# Tuning a minibinder against a sponge death domain protein

The target was a death domain-containing protein from the sponge Amphimedon queenslandica, possibly just one domain of it.

Target sequence: MAQDVHKERSFDAFLSSAPLLPELVEHIDVGTKWHLLGTLLHVDDKKLDGIEQLQGHDDTSKTLKMFQHWLTTTPTASRRQVLEALRKRVVNEHTVANKYEKYLKELHDTTYAPPSTEAVSIFQMNIQSLNKALVSPVQVSQLLYCKRCISEATLDEMERMDQSRSLDDKKTILLTAMKETVSNDYRKLKNIAKVLSDVEGTRHIGREIVTKYGKALNIVILLSAYEYYY

Starting minibinder: SDFDLDDLNNDEKVAEAIEEARKKLEDLIKSGKVNKSQIREIVKMIKQIYRAMYRIRLSVENFDDFADQLIELMKMVLKLLAQ

Structure prediction before any mutation:
């Protein structure tokens, strides 16, 4: 059998690869524990002491400098090491570790999910059916807002539109906002489809989108399995 | 062997490409010989068909049918490699 084709294809392989500095800065907030975390990541003690002594730097800035040094000096740096260090009894930052791991899973799923072009295409295939089925666009807008699939401004527009706006205008505004959401973050397609599945008039369309998205994902998973073994 | 992605511009051409990939895979299975180069060629065809499905305006029904066929073909490839 072929060896690993792509080391980042499985979640286990993804965890064995090096984190990016921006992801660490965004997700690893351990306050004053940054020094201890650096020790567990085997950052040189002299470097950690030097960072500790920096004047005018808060814990966030010191954490950044520690991770930057770790990444530049540790060729074997991995996401798994960060998760394990956070979960050590002496650090005891399980909430931070769990949130980071959830982010990593979502990021990894994104890498093997259909790209934004495919998600937009799946949504676009259903626009005519959605336009016919959206008899209550305000209700759908409220549900989409709760799932963070449209902005508060869009919801306000849908709820406060004056009497001169037709149902077709409301549908156009909503469908445009949904398409923009998928274009900006293709992972939102599944959230949108779930909302549509919860509304009687659009339920069949939500299910069609979920089905097509699932088939696209299945093809990508099978192609990734091939590349892993070959 | 000469499979051009630009030729996949409508439902009929995509369907023909799927059938060509299927025929190549069936011929490989009938030969009883696992040839990695030929399998790689078939997988390349499947990837190109997959990309075309999102580039062109397929009917809703054809999208489902073509997706199911690509899933089936990839499962056959993986089963052949597992032998």
């Amino acid at each position: 059998m072929a060896q690993d084709v792509h080391k980042e294809r499985s979640f286990d392989a993804f965890l064995s690869s090096a984190p990016l500095l921006p992801e660490l800065v965004e997700h690893i907030d351990v306050g004053t524990k940054w020094h201890l975390l650096g020790t567990l990541l085997h950052v040189d003690d002299k470097k950690l002491d030097g960072i500790e002594q920096l004047q005018g730097h808060d814990d966030t800035s010191k954490t950044l400098k520690m991770f930057q040094h770790w990444l530049t000096t540790t060729p074997t740096a991995s996401r798994r090491q960060v998760l394990e260090a956070l979960r050590k009894r002496v650090v005891n930052e399980h909430t931070v570790a769990n949130k980071y791991e959830k982010y990593l899973k979502e990021l990894h799923d994104t890498t093997y999910a259909p790209p934004s072009t495919e998600a937009v295409s799946i949504f676009q295939m259903n626009i005519q059916s959605l336009n016919k089925a959206l008899v209550s666009p305000v209700q759908v807008s409220q549900l989409l807002y709760c799932k963070r699939c449209i902005s508060e401004a869009t919801l306000d527009e849908m709820e406060r539109m004056d009497q001169s706006r037709s149902l077709d205008d409301k549908k156009t505004i909503l469908l445009t906002a949904m398409k923009e959401t998928v274009s900006n973050d293709y992972r939102k397609l599944k959230n949108i489809a779930k909302v549509l599945s919860d509304v009687e008039g659009t339920r069949h369309i939500g299910r069609e989108i979920v089905t097509k998205y699932g088939k696209a994902l299945n093809i990508v998973i099978l192609l990734s399995a091939y590349e892993y073994y070959y | 062997s000469d499979f051009d992605l630009d030729d996949l511009n409508n439902d009929e051409k995509v369907a023909e490409a799927i059938e060509e990939a299927r025929k190549k895979l069936e011929d490989l299975i009938k030969s009883g010989k696992v040839n990695k180069s030929q399998i790689r060629e078939i997988v390349k065809m499947i990837k190109q068909i997959y990309r075309a499905m999102y580039r062109i305006r397929l009917s809703v029904e054809n999208f489902d049918d073509f997706a199911d066929q690509l899933i089936e073909l990839m499962k056959m490839v993986l089963k052949l490699l597992a032998q």

The 83-residue binder lay against the target with its second and third helices. From helix 2, Tyr50 rested on target Ile219 and Val220, and Tyr54 on target Glu118 and Ile122. From helix 3, Phe63 met target Met125 and Lys212, while Ile71, Met74, Leu78 and Leu81 followed the target helix from Lys215 to Tyr226. Binder Lys47, Asp64 and Asp68 formed salt bridges with target Glu227, Lys212 and Lys215, respectively.

All structures and outcomes here were computed, not measured. Each candidate was made by mutating the best binder so far, called the reference, and was compared with it.

## 1. Tyr54Met

With Tyr54Met, the predicted interface was better than the starting design's. Methionine kept the contacts with target Glu118 and Ile122 and added Met125 and Ala216, so a flexible chain may suit this mostly greasy patch better than a rigid ring. Although binder Asp64 lost its salt bridge, this candidate became the reference.

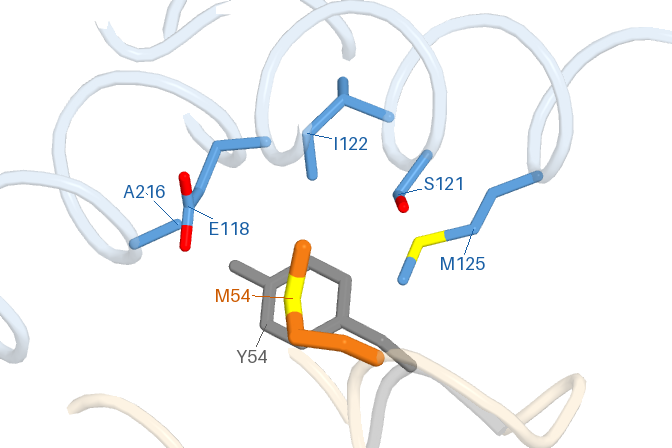
Tyr54Met near target Glu118, Ile122, Met125 and Ala216, with the old binder laid onto the new pose; the old side chain is gray, the new one orange and target residues blue. Here and below, any dashes link polar atoms that lie close in one sampled model; the text follows the consensus of the predictions, so the two can differ.

## 2. Tyr50Asp and Phe63Gln

Carrying Tyr50Asp and Phe63Gln, the binder was predicted to bind far less readily, and could not be placed reliably. Tyr50 had covered target Ala216, Ile219 and Val220 and hydrogen-bonded to Glu118; Phe63 had covered target Met125. Trading both rings for polar groups probably removed essential packing, though their effects could not be separated here.

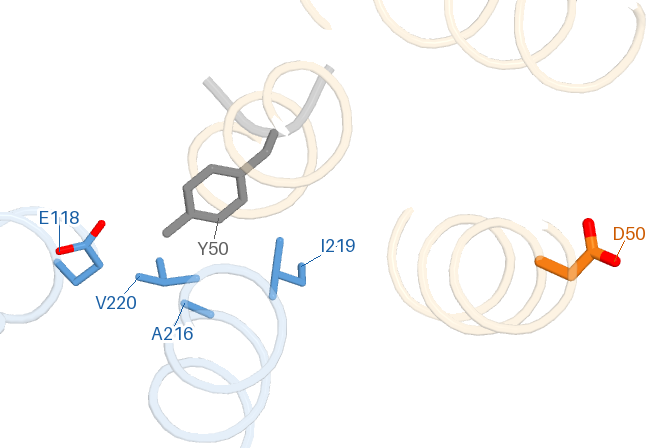
Tyr50Asp near target Glu118, Ala216, Ile219 and Val220, with the variant laid onto the earlier pose.

## 3. Met74Trp and Leu81Phe

The Met74Trp and Leu81Phe form had a far weaker predicted grip, again with no dependable pose. Met74 had fitted against target Leu222 and Leu223, and Leu81 against target Tyr226 and Tyr230. One or both rings may have been too bulky.

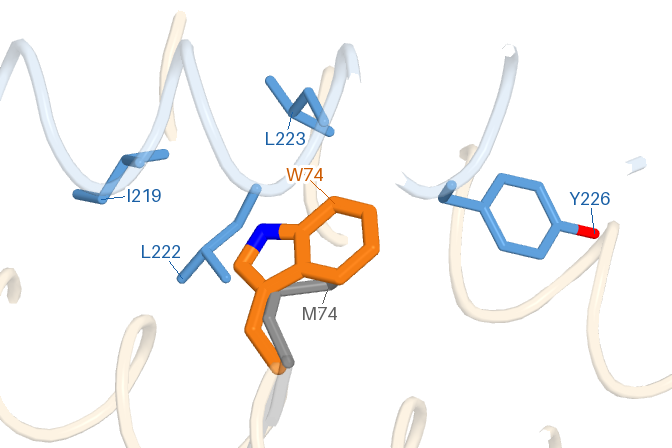
Met74Trp beside target Ile219, Leu222, Leu223 and Tyr226.

## 4. Asp68Leu and Ile71Glu

Asp68Leu with Ile71Glu gave a worse modelled interface than the reference. Leu68 gave up the salt bridge to target Lys215 and found no lasting replacement. Ile71 had spanned target Lys215, Asn218, Ile219 and Leu222, but glutamate reached only Leu222. Either loss could have mattered.

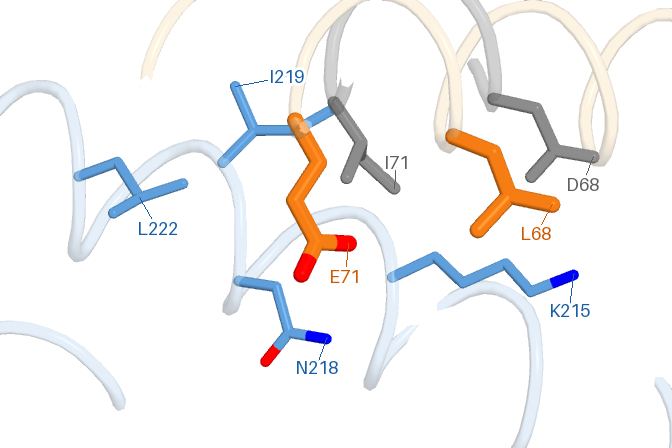
Ile71Glu and Asp68Leu beside target Lys215, Asn218, Ile219 and Leu222.

## 5. Ala67Trp

Ala67Trp was expected to make the binder bind less readily. Tryptophan added target Lys212 and Ile219 to alanine's contact with Lys215, and new polar links formed nearby. However, binder Tyr50, Phe63 and Ile71 lost target Val220, Met125 and Leu222, respectively, suggesting that the large ring pried established packing apart.

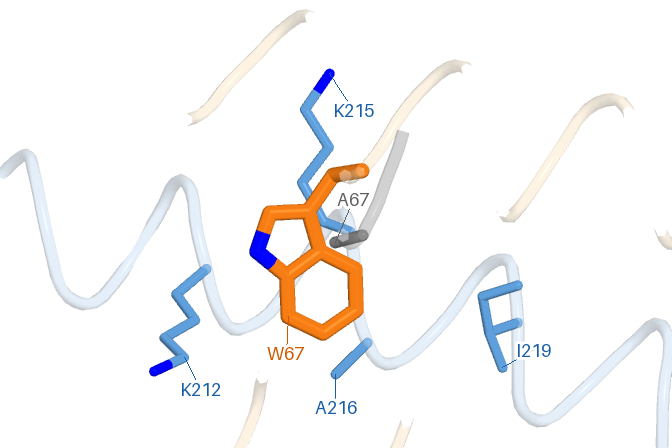
Ala67Trp among target Lys212, Lys215, Ala216 and Ile219.

## 6. Lys44Asn and Arg57Gln

The Lys44Asn and Arg57Gln form gripped about as tightly in the prediction, so the reference stayed. Position 44, in helix 2, made no sustained target contact with either residue. In the loop, Arg57 had grazed target Gln128, while glutamine hydrogen-bonded to the backbone of target Met125, with no evident net benefit.

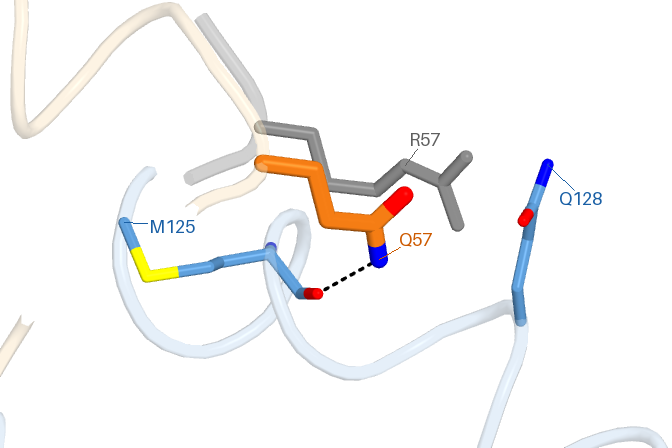
Arg57Gln near target Met125 and Gln128.

## 7. Met74Pro

For Met74Pro, the computed interface was far worse. Proline still touched target Leu222 and Leu223, but the pose shifted and binder Leu81 lost target Tyr230. Proline cannot donate a backbone hydrogen bond, so it probably distorted helix 3, and new contacts elsewhere did not compensate.

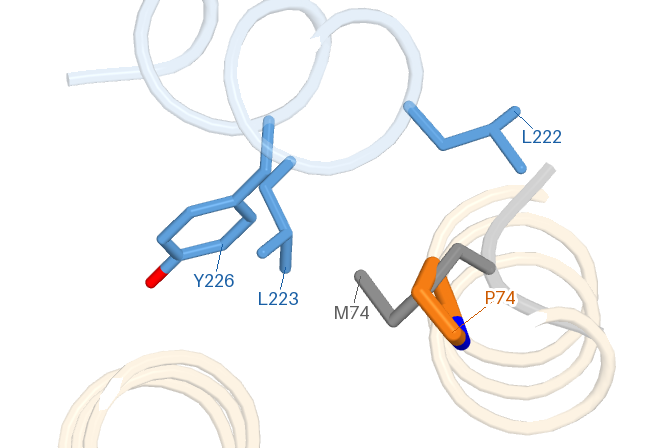
Met74Pro beside target Leu222, Leu223 and Tyr226.

## 8. Asp64Asn and Lys79Ser

With Asp64Asn and Lys79Ser, the binder was predicted to bind more readily. Asp64 had only skimmed target Thr211, Lys212 and Lys215, whereas neutral asparagine settled against Lys215. Position 79 held no consistent target contact before or after. Binder Val60 also gained target Lys212, and binder Ala82 gained target Leu21. Neither mutation could be credited alone, and both entered the reference.

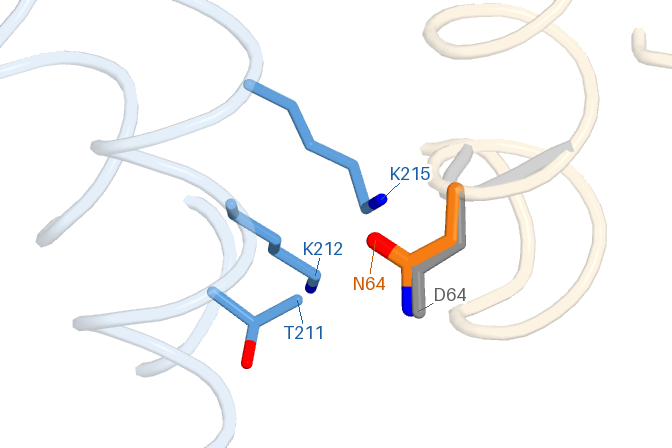
Asp64Asn near target Thr211, Lys212 and Lys215, with the old binder laid onto the new pose.

## 9. Lys75Arg and Leu78Phe

The Lys75Arg and Leu78Phe form held on about as tightly in the model. Phenylalanine kept leucine's contacts with target Leu222, Tyr226 and Tyr230 and added Leu20, Pro22 and Ala225. Arg75 gave up lysine's packing on target Leu222 and merely brushed Ala18 through Leu20. Gain and loss may have cancelled, and neither mutation was kept.

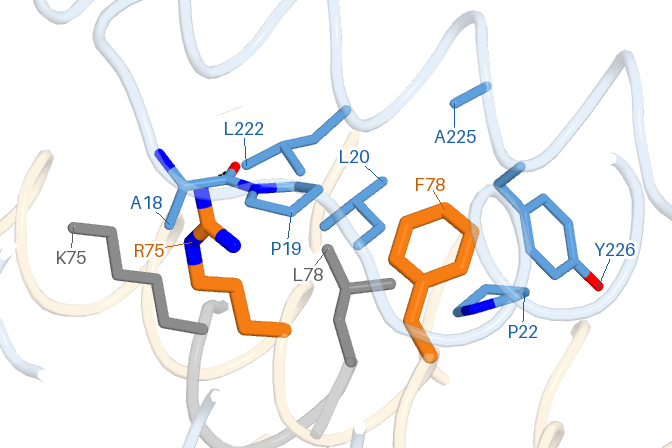
Leu78Phe and Lys75Arg near target Ala18 through Leu20, Pro22, Leu222, Ala225 and Tyr226.

## 10. Leu78Phe and Leu81Ala

Leu78Phe with Leu81Ala left the predicted interface roughly level with the reference, which stood. The ring again added target Ala225, while the shorter Ala81 kept target Tyr230 but lost Tyr226. Binder Ile39 picked up that tyrosine, perhaps offsetting the loss.

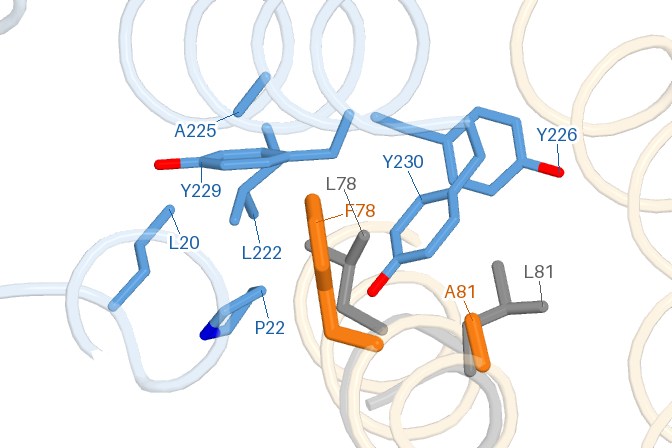
Leu78Phe and Leu81Ala near target Leu222, Ala225, Tyr226 and Tyr230.

## 11. Phe63Val

Given Phe63Val, the binder was expected to bind far less readily. Valine retained target Lys212 but fell short of Met125, and binder Met54 lost target Ile122. Being hydrophobic was apparently not enough at this end of helix 3 without the ring's reach.

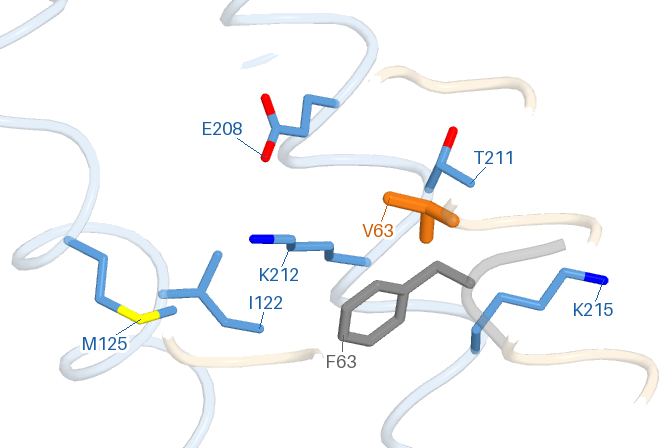
Phe63Val near target Ile122, Met125, Lys212 and Lys215.

## 12. Met54Arg and Leu78Ile

The Met54Arg and Leu78Ile form had a much looser computed grip. Arginine made a salt bridge with target Glu118 but abandoned Ile122, Met125 and Ala216. Isoleucine kept target Leu222 but lost Tyr226 and Tyr230. The ion pair seemingly could not repay hydrophobic packing lost at both ends of the site.

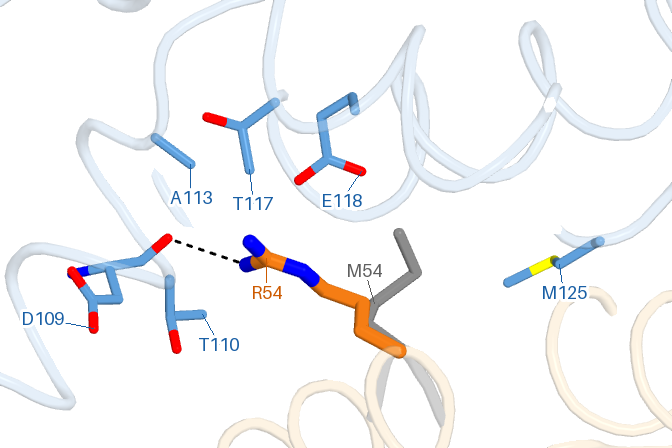
Met54Arg near target Thr117, Glu118 and Met125, with the old binder laid onto the new pose.

## 13. Leu78Phe and Ala82Ser

Leu78Phe with Ala82Ser produced a modelled interface about equal to the reference's. Phe78 once more reached target Ala225, while polar Ser82 lost alanine's contact with target Leu21. Phenylalanine thus looked tolerated at 78, without a net advantage in any of these pairings, and the reference was unchanged.

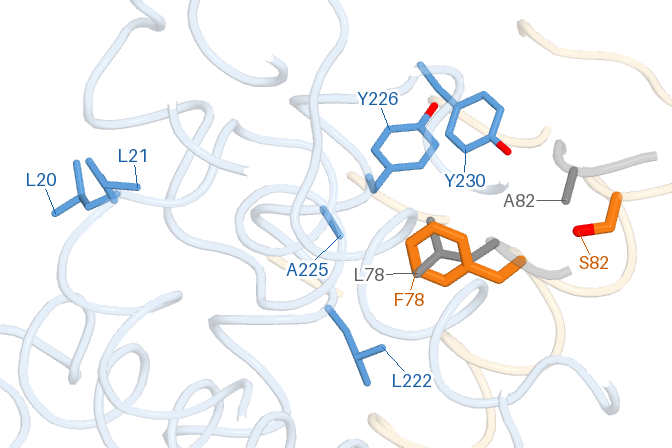
Leu78Phe and Ala82Ser near target Leu21, Leu222, Ala225, Tyr226 and Tyr230.

## 14. Tyr50Ala and Leu81Lys

With Tyr50Ala and Leu81Lys, predicted binding fell sharply. Alanine scarcely reached target Ile219, leaving the rest of tyrosine's patch, and neighboring binder Met54 lost target Ile122 and Met125. Lys81 traded target Tyr226 for packing and hydrogen bonds at Tyr229 and Tyr230. The missing ring was a plausible cause, though it was not tested alone.

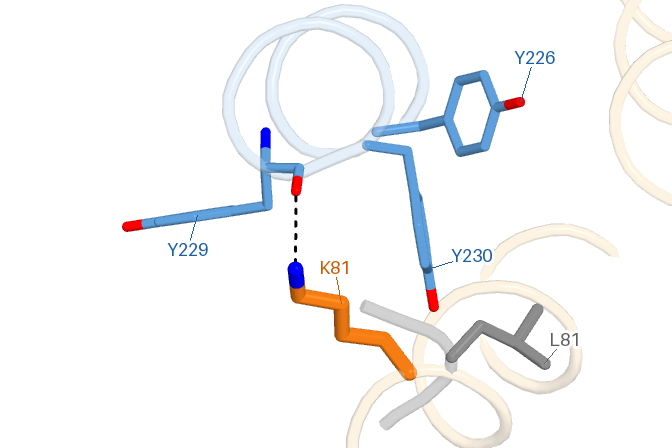
Leu81Lys beside target Tyr226, Tyr229 and Tyr230.

## 15. Asn64Thr and Leu70Ala

The Asn64Thr and Leu70Ala form was modelled to grip about as tightly, and was not kept. Threonine only brushed target Lys215, where asparagine had packed, while Ala70 still reached target Ile219 as leucine had. Binder Tyr50 lost its hydrogen bond to target Glu118, hinting that this bond was dispensable.

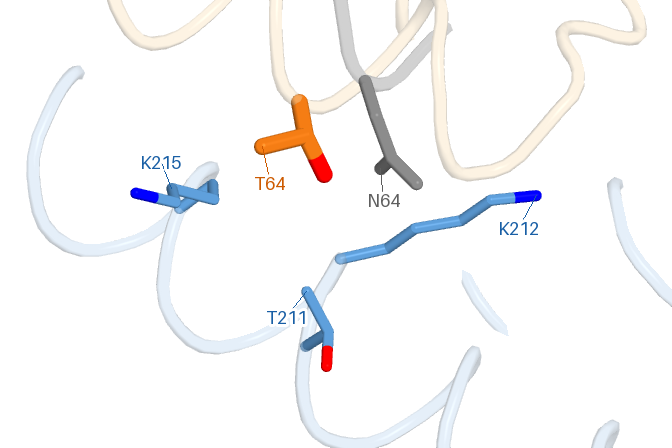
Asn64Thr near target Thr211, Lys212 and Lys215.

## 16. Leu58Pro and Ser59Pro

Leu58Pro with Ser59Pro gave a better predicted interface than the reference. Neither original residue, in the loop between helices 2 and 3, had stayed in contact with the target. Pro58 remained clear, but Pro59 lay against target Met125. That contact, or the stiffness prolines lend a loop, may explain the gain. Both were carried forward.

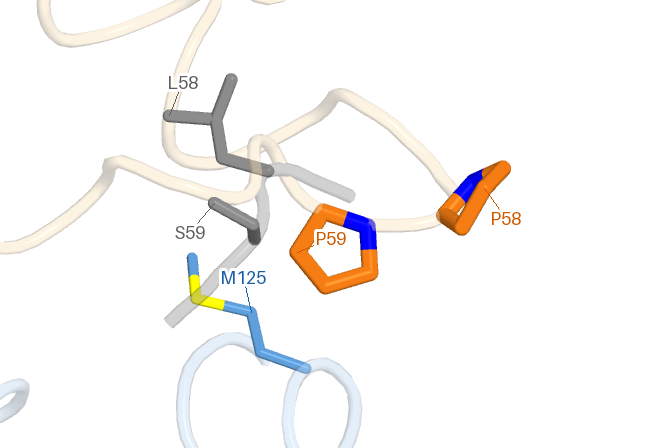
Ser59Pro and Leu58Pro near target Met125, with the old binder laid onto the new pose.

## 17. Phe63Gln

With Phe63Gln alone, the binder was predicted to bind far less readily. Glutamine still touched target Met125 and hydrogen-bonded to Lys212, but binder Tyr50 lost target Glu118 and Val220, and binder Met54 lost target Ala216. As with valine, removing the ring seemed to unsettle neighboring packing.

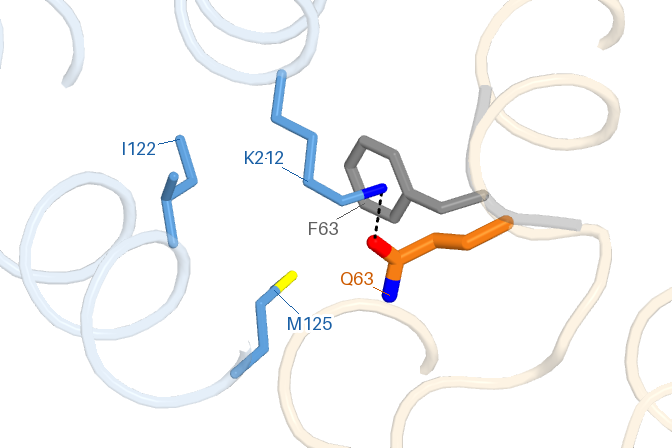
Phe63Gln near target Ile122, Met125 and Lys212.

## The final design and what the target wants

Candidate 16 was the best overall, carrying Tyr54Met, Leu58Pro, Ser59Pro, Asp64Asn and Lys79Ser. Its confidently predicted interface was far better than the starting design's.

Final sequence: SDFDLDDLNNDEKVAEAIEEARKKLEDLIKSGKVNKSQIREIVKMIKQIYRAMMRIRPPVENFNDFADQLIELMKMVLSLLAQ

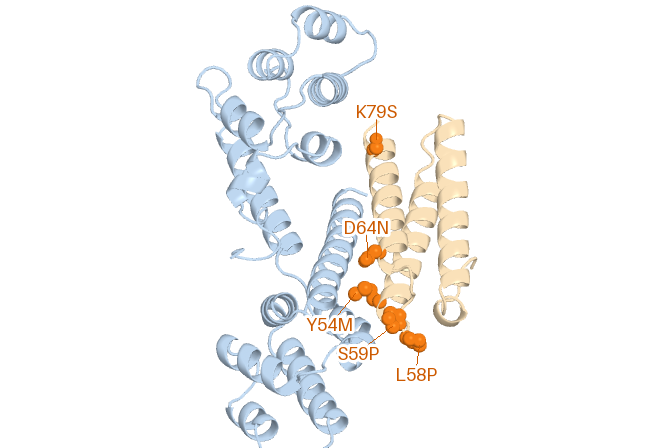
The whole final complex, with the target pale blue, the binder pale orange and side chains that differ from the start as orange spheres.

The predictions favored a well-fitted hydrophobic face. The clearest preferences were phenylalanine at binder position 63, against target Met125 and Lys212, and flexible methionine at 54, across target Ile122, Met125 and Ala216. Paired mutations also pointed to keeping Tyr50 over target Ile219 and Val220, and Ile71 and Met74 along the target helix around Leu222.

Position 67 favored alanine over tryptophan, while 78 accepted leucine or phenylalanine against target Tyr226. At the edges, the predictions favored the loop prolines at 58 and 59, and Asn64 together with Ser79. The salt bridges from binder Lys47 and Asp68 to target Glu227 and Lys215 persisted in the final model.

The predictions argued against shrinking the aromatic anchors, putting polar or charged groups in place of hydrophobic packing, crowding positions 67 and possibly 74, and placing proline within helix 3. Extra contacts were no guarantee of improvement, especially when established packing gave way.